The target was the [ribosomal protein bS18]-alanine N-acetyltransferase from Tolumonas, with this sequence: MKIEFIVPDKTHLQALYDIECRAHQYPWSHHLLSSNFGNRYFNGAILHQQQIIGFYIADLLLDESTLLNICIDPAWQGHGFGQQLLEHYLQQTAARGCIQWWLEVRASNITAQNLYQKMGYHEVGLRKNYYQNGNVSEDAFVMQRFQD

We started from a 94-residue minibinder: MDELFEKFRKKFYKFLEKLAKGNSDFREIRIAFSIRLDDFYYEEFKEDNKGDPENLSPNSFREFRRDFRDNFREPLKELLESAFIAEILSRLRR

Co-folded model of the target and the binder:
């Protein structure tokens, strides 16, 4: 499948927000998503057939990056695009001097945890009740990847 | 924020006394620094909001962490470098 990567800006915001709402049970608000653009953010989007099908939001400071959000439009999941997007994120941040990568992930999200482990992340901590959605709370694993 | 950075610096130096004994890899020191800093962020964020637990969202935490990193970018870099120097000095005394 032919894919492309771009650095999204605010002209892409509606497309990103539509994917956010389809991909996550508890999506970021439009306002929160829009506030994660600017010089300290390191964002990317994956395109298939000239359409955005997924994106990530991250920061990059000094030699480390935190992956704040990543998703693939559900219509395009199960094709390996999530791994390709994560690989692109890791390659692009490494090219900019990043040697450490951080994320938090829901303890119940085994599929994402397995992908992160495959890509070299390791569990290094636990944040109890970090995710609170409606009447339900959930722990987060803190995961780190370090460049050898 | 200055008081908060000094609090981290003191905690990290106590840990460093146990780590930089002249037999640590600089990669291990950097990893330990990062993990201690991340634990510190979350503990201080929780303390700052314990009177108002409704403000304990992931996004509020990430904003807190970003503000700390932005405000103390150079002091954090200098602190990590001082840990490398402490390891080198320990190696010379071995």
């Amino acid at each position: 499948m032919k894919i492309e990567f771009i650095v999204p800006d605010k002209t892409h915001l509606q497309a990103l927000y539509d994917i956010e709402c389809r991909a996550h049970q508890y999506p970021w608000s439009h306002h929160l998503l829009s506030s994660n653009f600017g010089n300290r953010y390191f964002n990317g989007a994956i395109l298939h057939q000239q359409q955005i099908i997924g994106f990530y939001i991250a920061d990059l400071l000094l030699d480390e990056s935190t992956l704040l959000n990543i998703c693939i439009d559900p219509a395009w999941q199960g094709h390996g695009f999530g791994q390709q997007l994560l690989e692109h994120y890791l390659q692009q941040t490494a090219a900019r001097g990043c040697i450490q990568w951080w994320l938090e992930v829901r303890a119940s999200n085994i599929t994402a945890q397995n992908l992160y482990q495959k890509m070299g992340y390791h569990e290094v901590g636990l944040r109890k009740n970090y995710y609170q959605n409606g009447n339900v709370s959930e722990d987060a694993f803190v995961m780190q990847r370090f460049q050898d | 924020m200055d008081e908060l950075f000094e609090k981290f610096r003191k905690k990290f130096y106590k840990f460093l006394e146990k780590l930089a004994k002249g037999n640590s890899d600089f990669r291990e020191i950097r990893i330990a620094f990062s993990i201690r800093l991340d634990d510190f962020y979350y503990e201080e964020f929780k303390e700052d909001n314990k009177g108002d637990p409704e403000n304990l969202s992931p996004n509020s935490f990430r904003e807190f962490r970003r503000d700390f990193r932005d405000n103390f970018r150079e002091p954090l870099k200098e602190l990590l470098e001082s840990a490398f120097i402490a390891e080198i000095l320990s190696r010379l005394r071995r």

Let's begin with the site. The binder's second helix lay across target strands carrying Trp102, Val124, Arg127 and Phe146. Its third helix ran from the target's Tyr130 and Tyr131, past acidic Glu104 and Glu64, toward Leu61 and basic Arg40. All structures and binding effects here were computed, and none was measured.

## Mutant 1: position 61

Changing the binder's phenylalanine 61 to asparagine greatly reduced predicted binding relative to the starting design. From helix 3, the ring had rested against target Arg127 and Tyr130, whereas the mutant could not be placed reliably. A small polar amide probably could not replace that broad surface.

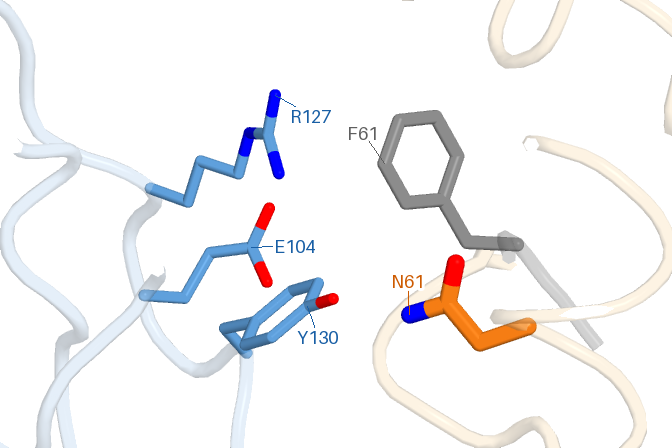
Phenylalanine 61 (gray) to asparagine (orange), overlaid on the earlier pose, with target Glu104, Arg127 and Tyr130 (blue). Dashes in these pictures mark polar contacts in a single prediction; the text goes by what most predictions agree on, which may be fewer bonds.

## Mutant 2: position 66

Arginine 66 to tyrosine, in helix 3, was predicted to stabilize the complex greatly. The arginine had hydrogen-bonded to target Tyr41 but sat near another positive charge, target Arg40. Tyrosine instead packed against the target's Arg40, Asp59 and Leu61, plausibly trading repulsion for a snug fit. Arg40 also switched its salt bridge from binder Asp70 to Glu63. This mutant became the current lead.

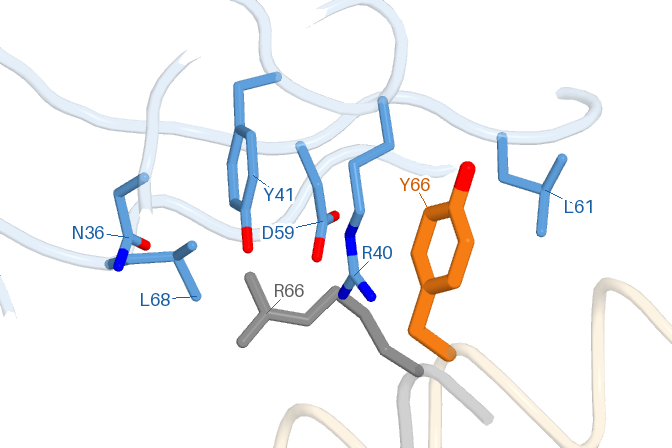
Arginine 66 to tyrosine, with target Arg40, Tyr41, Asp59 and Leu61.

## Mutant 3: positions 27 and 65

With arginine 27 to tyrosine and arginine 65 to glutamate, predicted binding fell far below the current lead's. Binder Arg27 had hydrogen-bonded to the target backbone at Phe146 and Gln147, while Arg65 paired with target Glu64 and touched Trp102. No dependable pose emerged. Glutamate may have been repelled by its acidic neighbours, but neither substitution was tested alone.

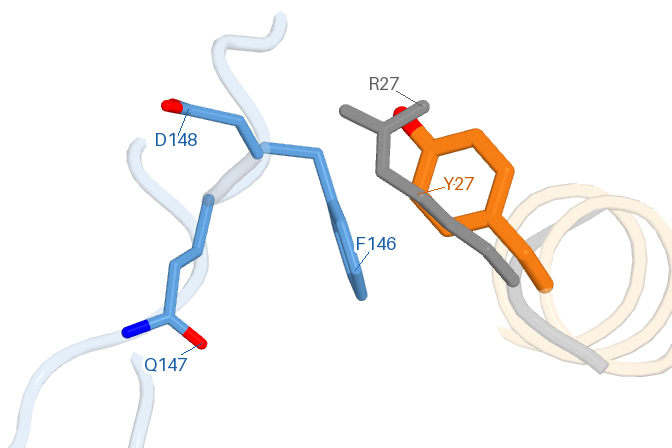
Arginine 27 to tyrosine, overlaid on the earlier pose, with target Phe146, Gln147 and Asp148.

## Mutant 4: positions 34 and 58

Serine 34 to isoleucine with proline 58 to leucine was predicted to destabilize the complex severely. In helix 2, position 34 exchanged a hydrogen bond to target Gln144 for packing on Trp102, which lost contact with binder Asp38. In helix 3, leucine kept proline's contacts with target Tyr130 and Tyr131. Either the lost bond or the added bulk could have mattered.

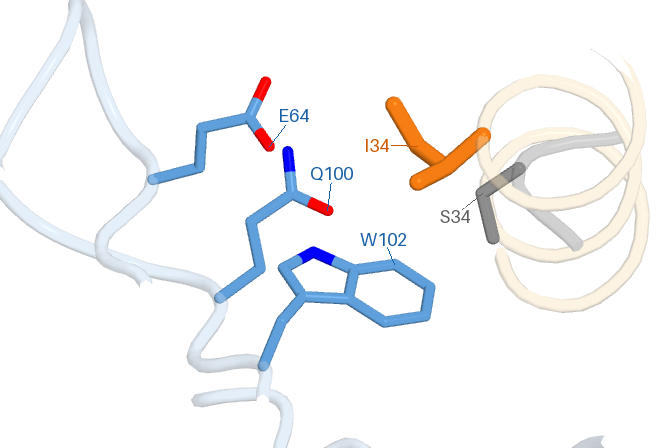
Serine 34 to isoleucine, with the old binder overlaid on the new pose, near target Gln100 and Trp102.

## Mutant 5: position 69

Arginine 69 to methionine reduced predicted binding. This helix 3 arginine had formed a salt bridge with target Glu64, and neutral methionine found no lasting partner. Several helix 2 contacts disappeared too, suggesting that the charge pair helped seat the whole binder.

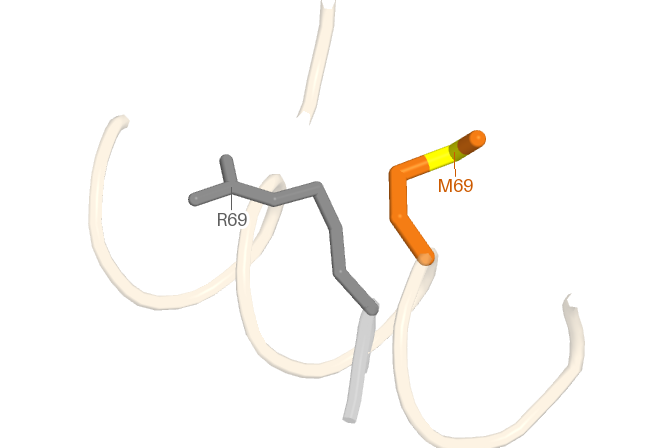
Arginine 69 to methionine, with the old binder overlaid on the new pose.

## Mutant 6: positions 35 and 65

Next came isoleucine 35 to methionine with arginine 65 to phenylalanine, and predicted binding was sharply reduced. Binder Ile35 had leaned on target Val124, and Arg65 had paired with target Glu64. The mutant's placement was too uncertain to interpret. Losing the positive charge was a plausible cause, although methionine may have contributed.

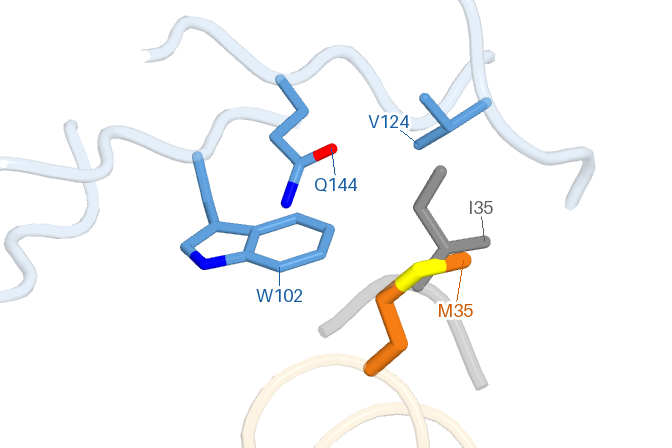
Isoleucine 35 to methionine, with target Trp102, Val124 and Gln144.

## Mutant 7: positions 63 and 69

Together, glutamate 63 to glycine and arginine 69 to histidine were predicted to destabilize the complex greatly. Glycine gave up the salt bridge to target Arg40, and histidine packed on target Leu61 and Leu62 instead of pairing with Glu64. Beyond those lost charges, glycine's flexibility may have loosened helix 3.

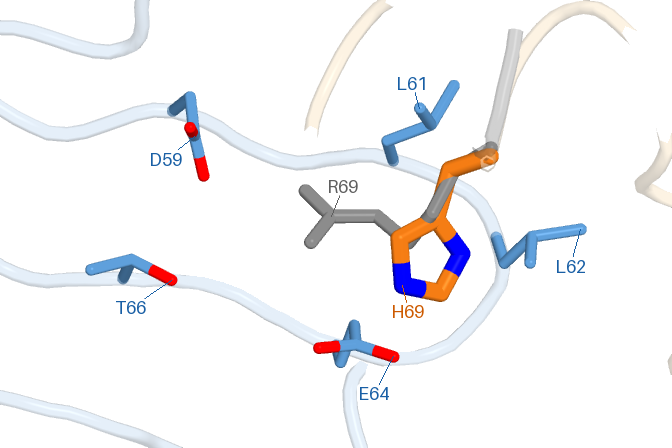
Arginine 69 to histidine, with target Leu61, Leu62 and Glu64.

## Mutant 8: positions 35 and 63

Isoleucine 35 to threonine with glutamate 63 to aspartate lowered predicted binding. Aspartate preserved the salt bridge to target Arg40, but the smaller, more polar threonine only grazed target Val124. That pointed toward lost hydrophobic packing, without isolating it.

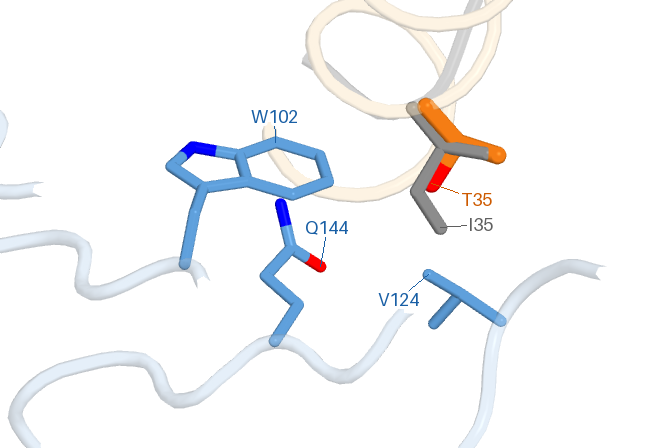
Isoleucine 35 to threonine, with target Trp102, Val124 and Gln144.

## Mutant 9: positions 62 and 70

With arginine 62 to histidine and aspartate 70 to glutamate, both in helix 3, predicted binding improved. Arginine had touched target Leu68 and formed a salt bridge with Glu104. Histidine packed against both and hydrogen-bonded to the target's Glu104 and Tyr130, as its compact ring with two nitrogens allows.

Binder Glu70, like the aspartate, merely brushed target Leu61, while binder Asp67 replaced Glu63 as the partner of target Arg40. The substitutions could not be credited separately, and both were carried forward in the current lead.

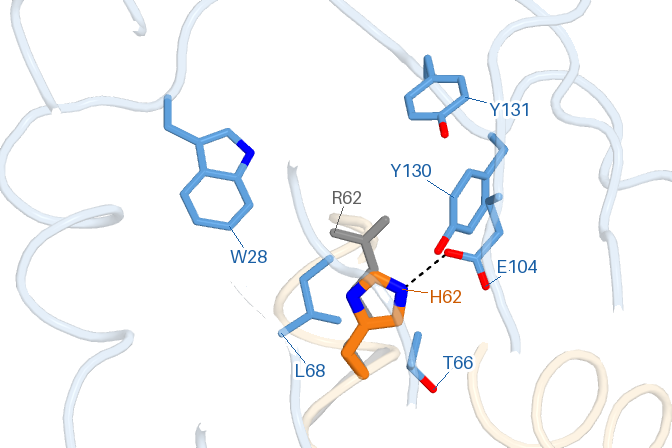
Arginine 62 to histidine, with target Leu68, Glu104 and Tyr130.

## Mutant 10: positions 2 and 31

Aspartate 2 to glutamate with isoleucine 31 to arginine reduced predicted binding against that new lead. Position 2, in helix 1, had no steady target partner either way. In helix 2, arginine kept the contact with target Phe146 and added a hydrogen bond to Gln144, so the contacts did not explain the decline.

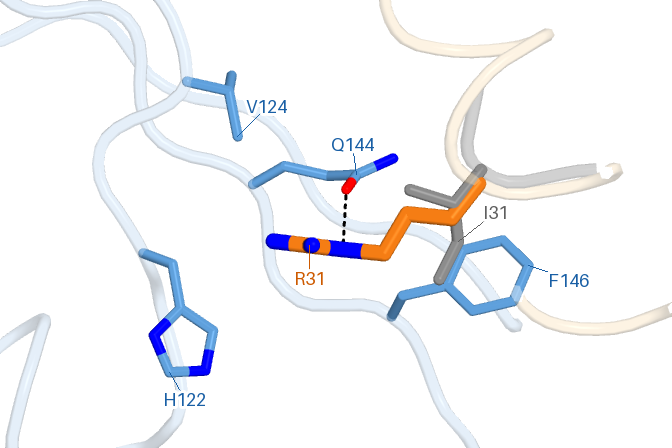
Isoleucine 31 to arginine, with target Val124, Gln144 and Phe146.

## Mutant 11: position 31

Isoleucine 31 to arginine alone was also predicted to destabilize the complex. Both side chains packed on target Phe146, but that ring probably suited a compact hydrocarbon better than a long, charged chain that is costly to remove from water.

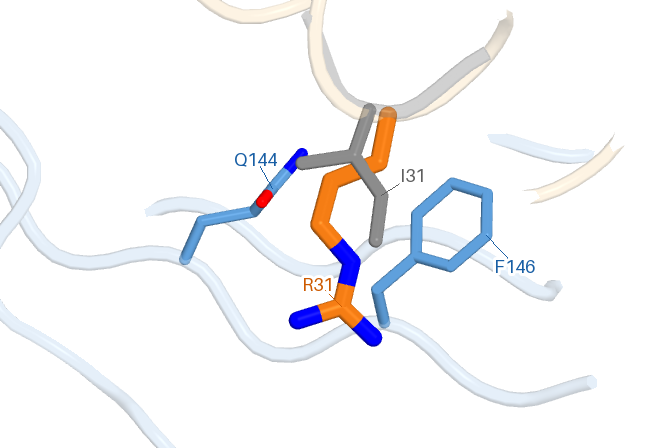
Isoleucine 31 to arginine, with target Gln144 and Phe146.

## Mutant 12: positions 31 and 55

When isoleucine 31 to arginine came with asparagine 55 to isoleucine, predicted binding dropped steeply. Binder Arg31 again reached target Gln144 and Phe146, while loop position 55 held no lasting target contact before or after. The larger loss suggested an added cost in the loop, which the contacts did not reveal.

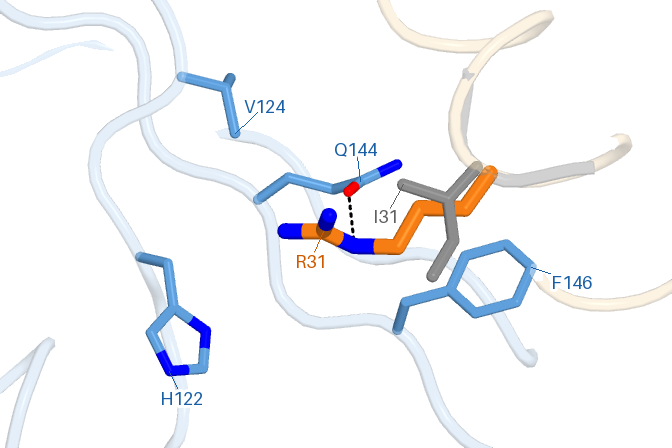
Isoleucine 31 to arginine, with target His122, Gln144 and Phe146.

## Mutant 13: position 34

Serine 34 to glycine reduced predicted binding. Without the hydroxyl, the hydrogen bond to target Gln144 vanished, leaving only glancing contact with Gln100 and Trp102. Glycine may also have made helix 2 less stable.

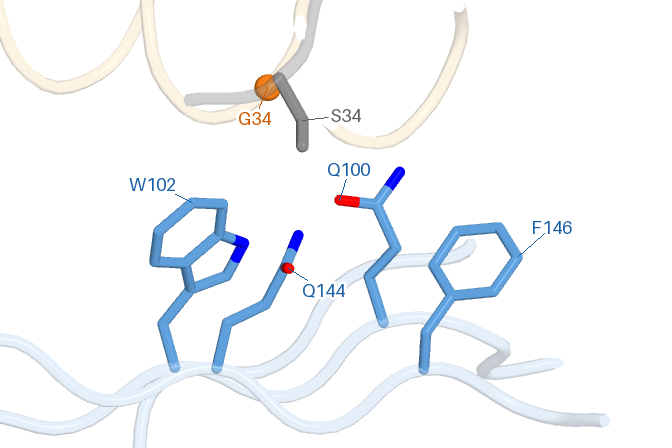
Serine 34 to glycine, with target Gln100, Trp102 and Gln144.

## Mutant 14: position 52

Aspartate 52 to tyrosine was predicted to destabilize the complex strongly. The loop aspartate had no steady target partner. Tyrosine reached target Tyr130, but the binder adopted a different pose, so the new contact may have come at the expense of the overall fit.

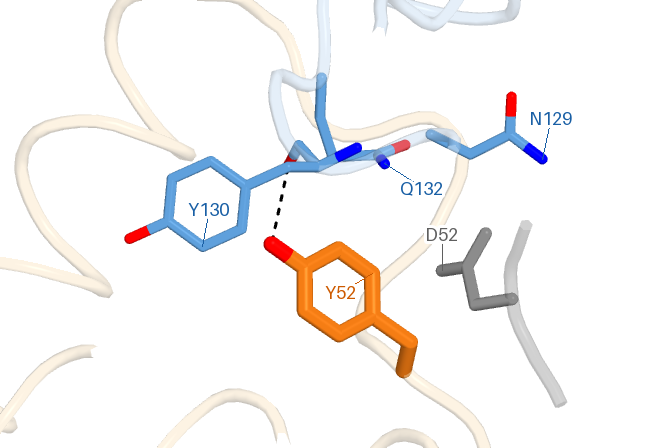
Aspartate 52 to tyrosine, with the old binder overlaid on the new pose, near target Asn129, Tyr130 and Gln132.

## Mutant 15: position 61

For phenylalanine 61 to methionine, predicted binding was greatly reduced. Methionine scarcely reached target Tyr130, where the ring had packed, and binder His62 lost its hydrogen bond to that tyrosine. Recall the asparagine here: polar and flexible hydrophobic replacements both fared badly, suggesting that the ring's shape mattered.

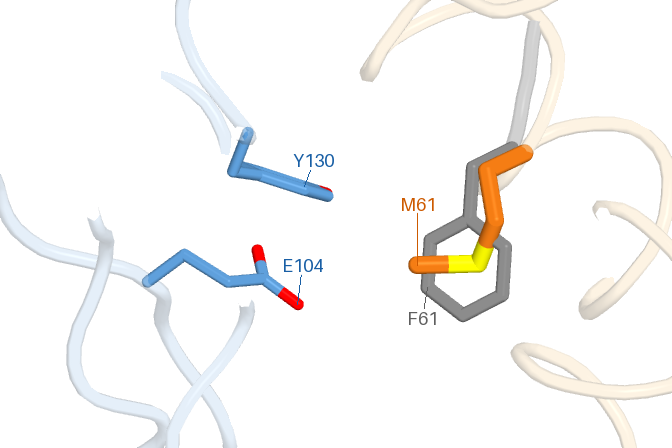
Phenylalanine 61 to methionine, with target Glu104 and Tyr130.

## Mutant 16: position 5

Phenylalanine 5 to alanine, in helix 1, reduced predicted binding. Neither residue steadily touched the target, so the interface offered no explanation. Perhaps the ring supported the binder's own fold.

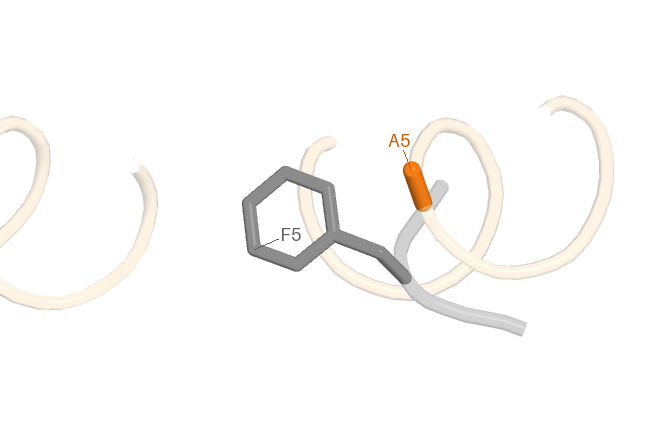
Phenylalanine 5 to alanine in the binder.

## What the predictions favored

The best design was mutant 9, with predicted binding greatly improved over the start. It carried arginine 66 to tyrosine, arginine 62 to histidine and aspartate 70 to glutamate: MDELFEKFRKKFYKFLEKLAKGNSDFREIRIAFSIRLDDFYYEEFKEDNKGDPENLSPNSFHEFRYDFRENFREPLKELLESAFIAEILSRLRR

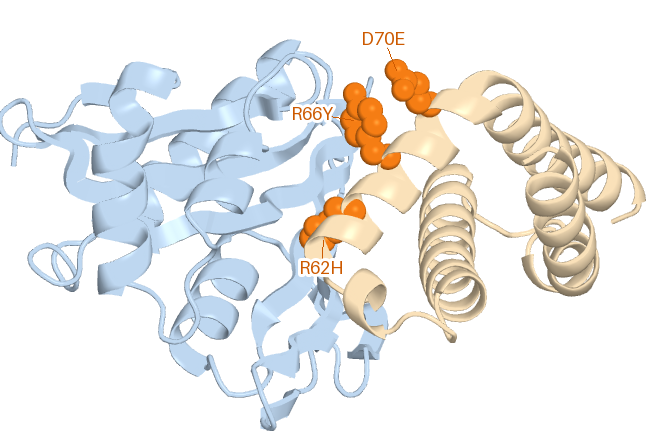
The final complex, with the target pale blue, the binder pale orange and the substituted side chains as orange spheres.

So what did this target want? On binder helix 3, the predictions favored aromatic Phe61 against target Tyr130, neutral Tyr66 beside target Arg40 and Leu61, and positive Arg69 facing target Glu64. They probably also favored Arg65 near the target's acids, and a compact hydrogen-bonding His62 linking target Glu104 and Tyr130, although those positions changed only in pairs.

On binder helix 2, they favored hydrophobic Ile31 on target Phe146, small polar Ser34 at target Gln144, and probably Ile35 on target Val124. Binder Asp38 and Tyr42 engaged target Arg127 but were never varied.

The predictions argued against a positive charge at binder positions 31 or 66, glycine in the contacting helices, and losing the rings at 5 or 61. Hydrophobic substitutions in the loop at 52 and probably 55 were disfavored too, even when one added a contact.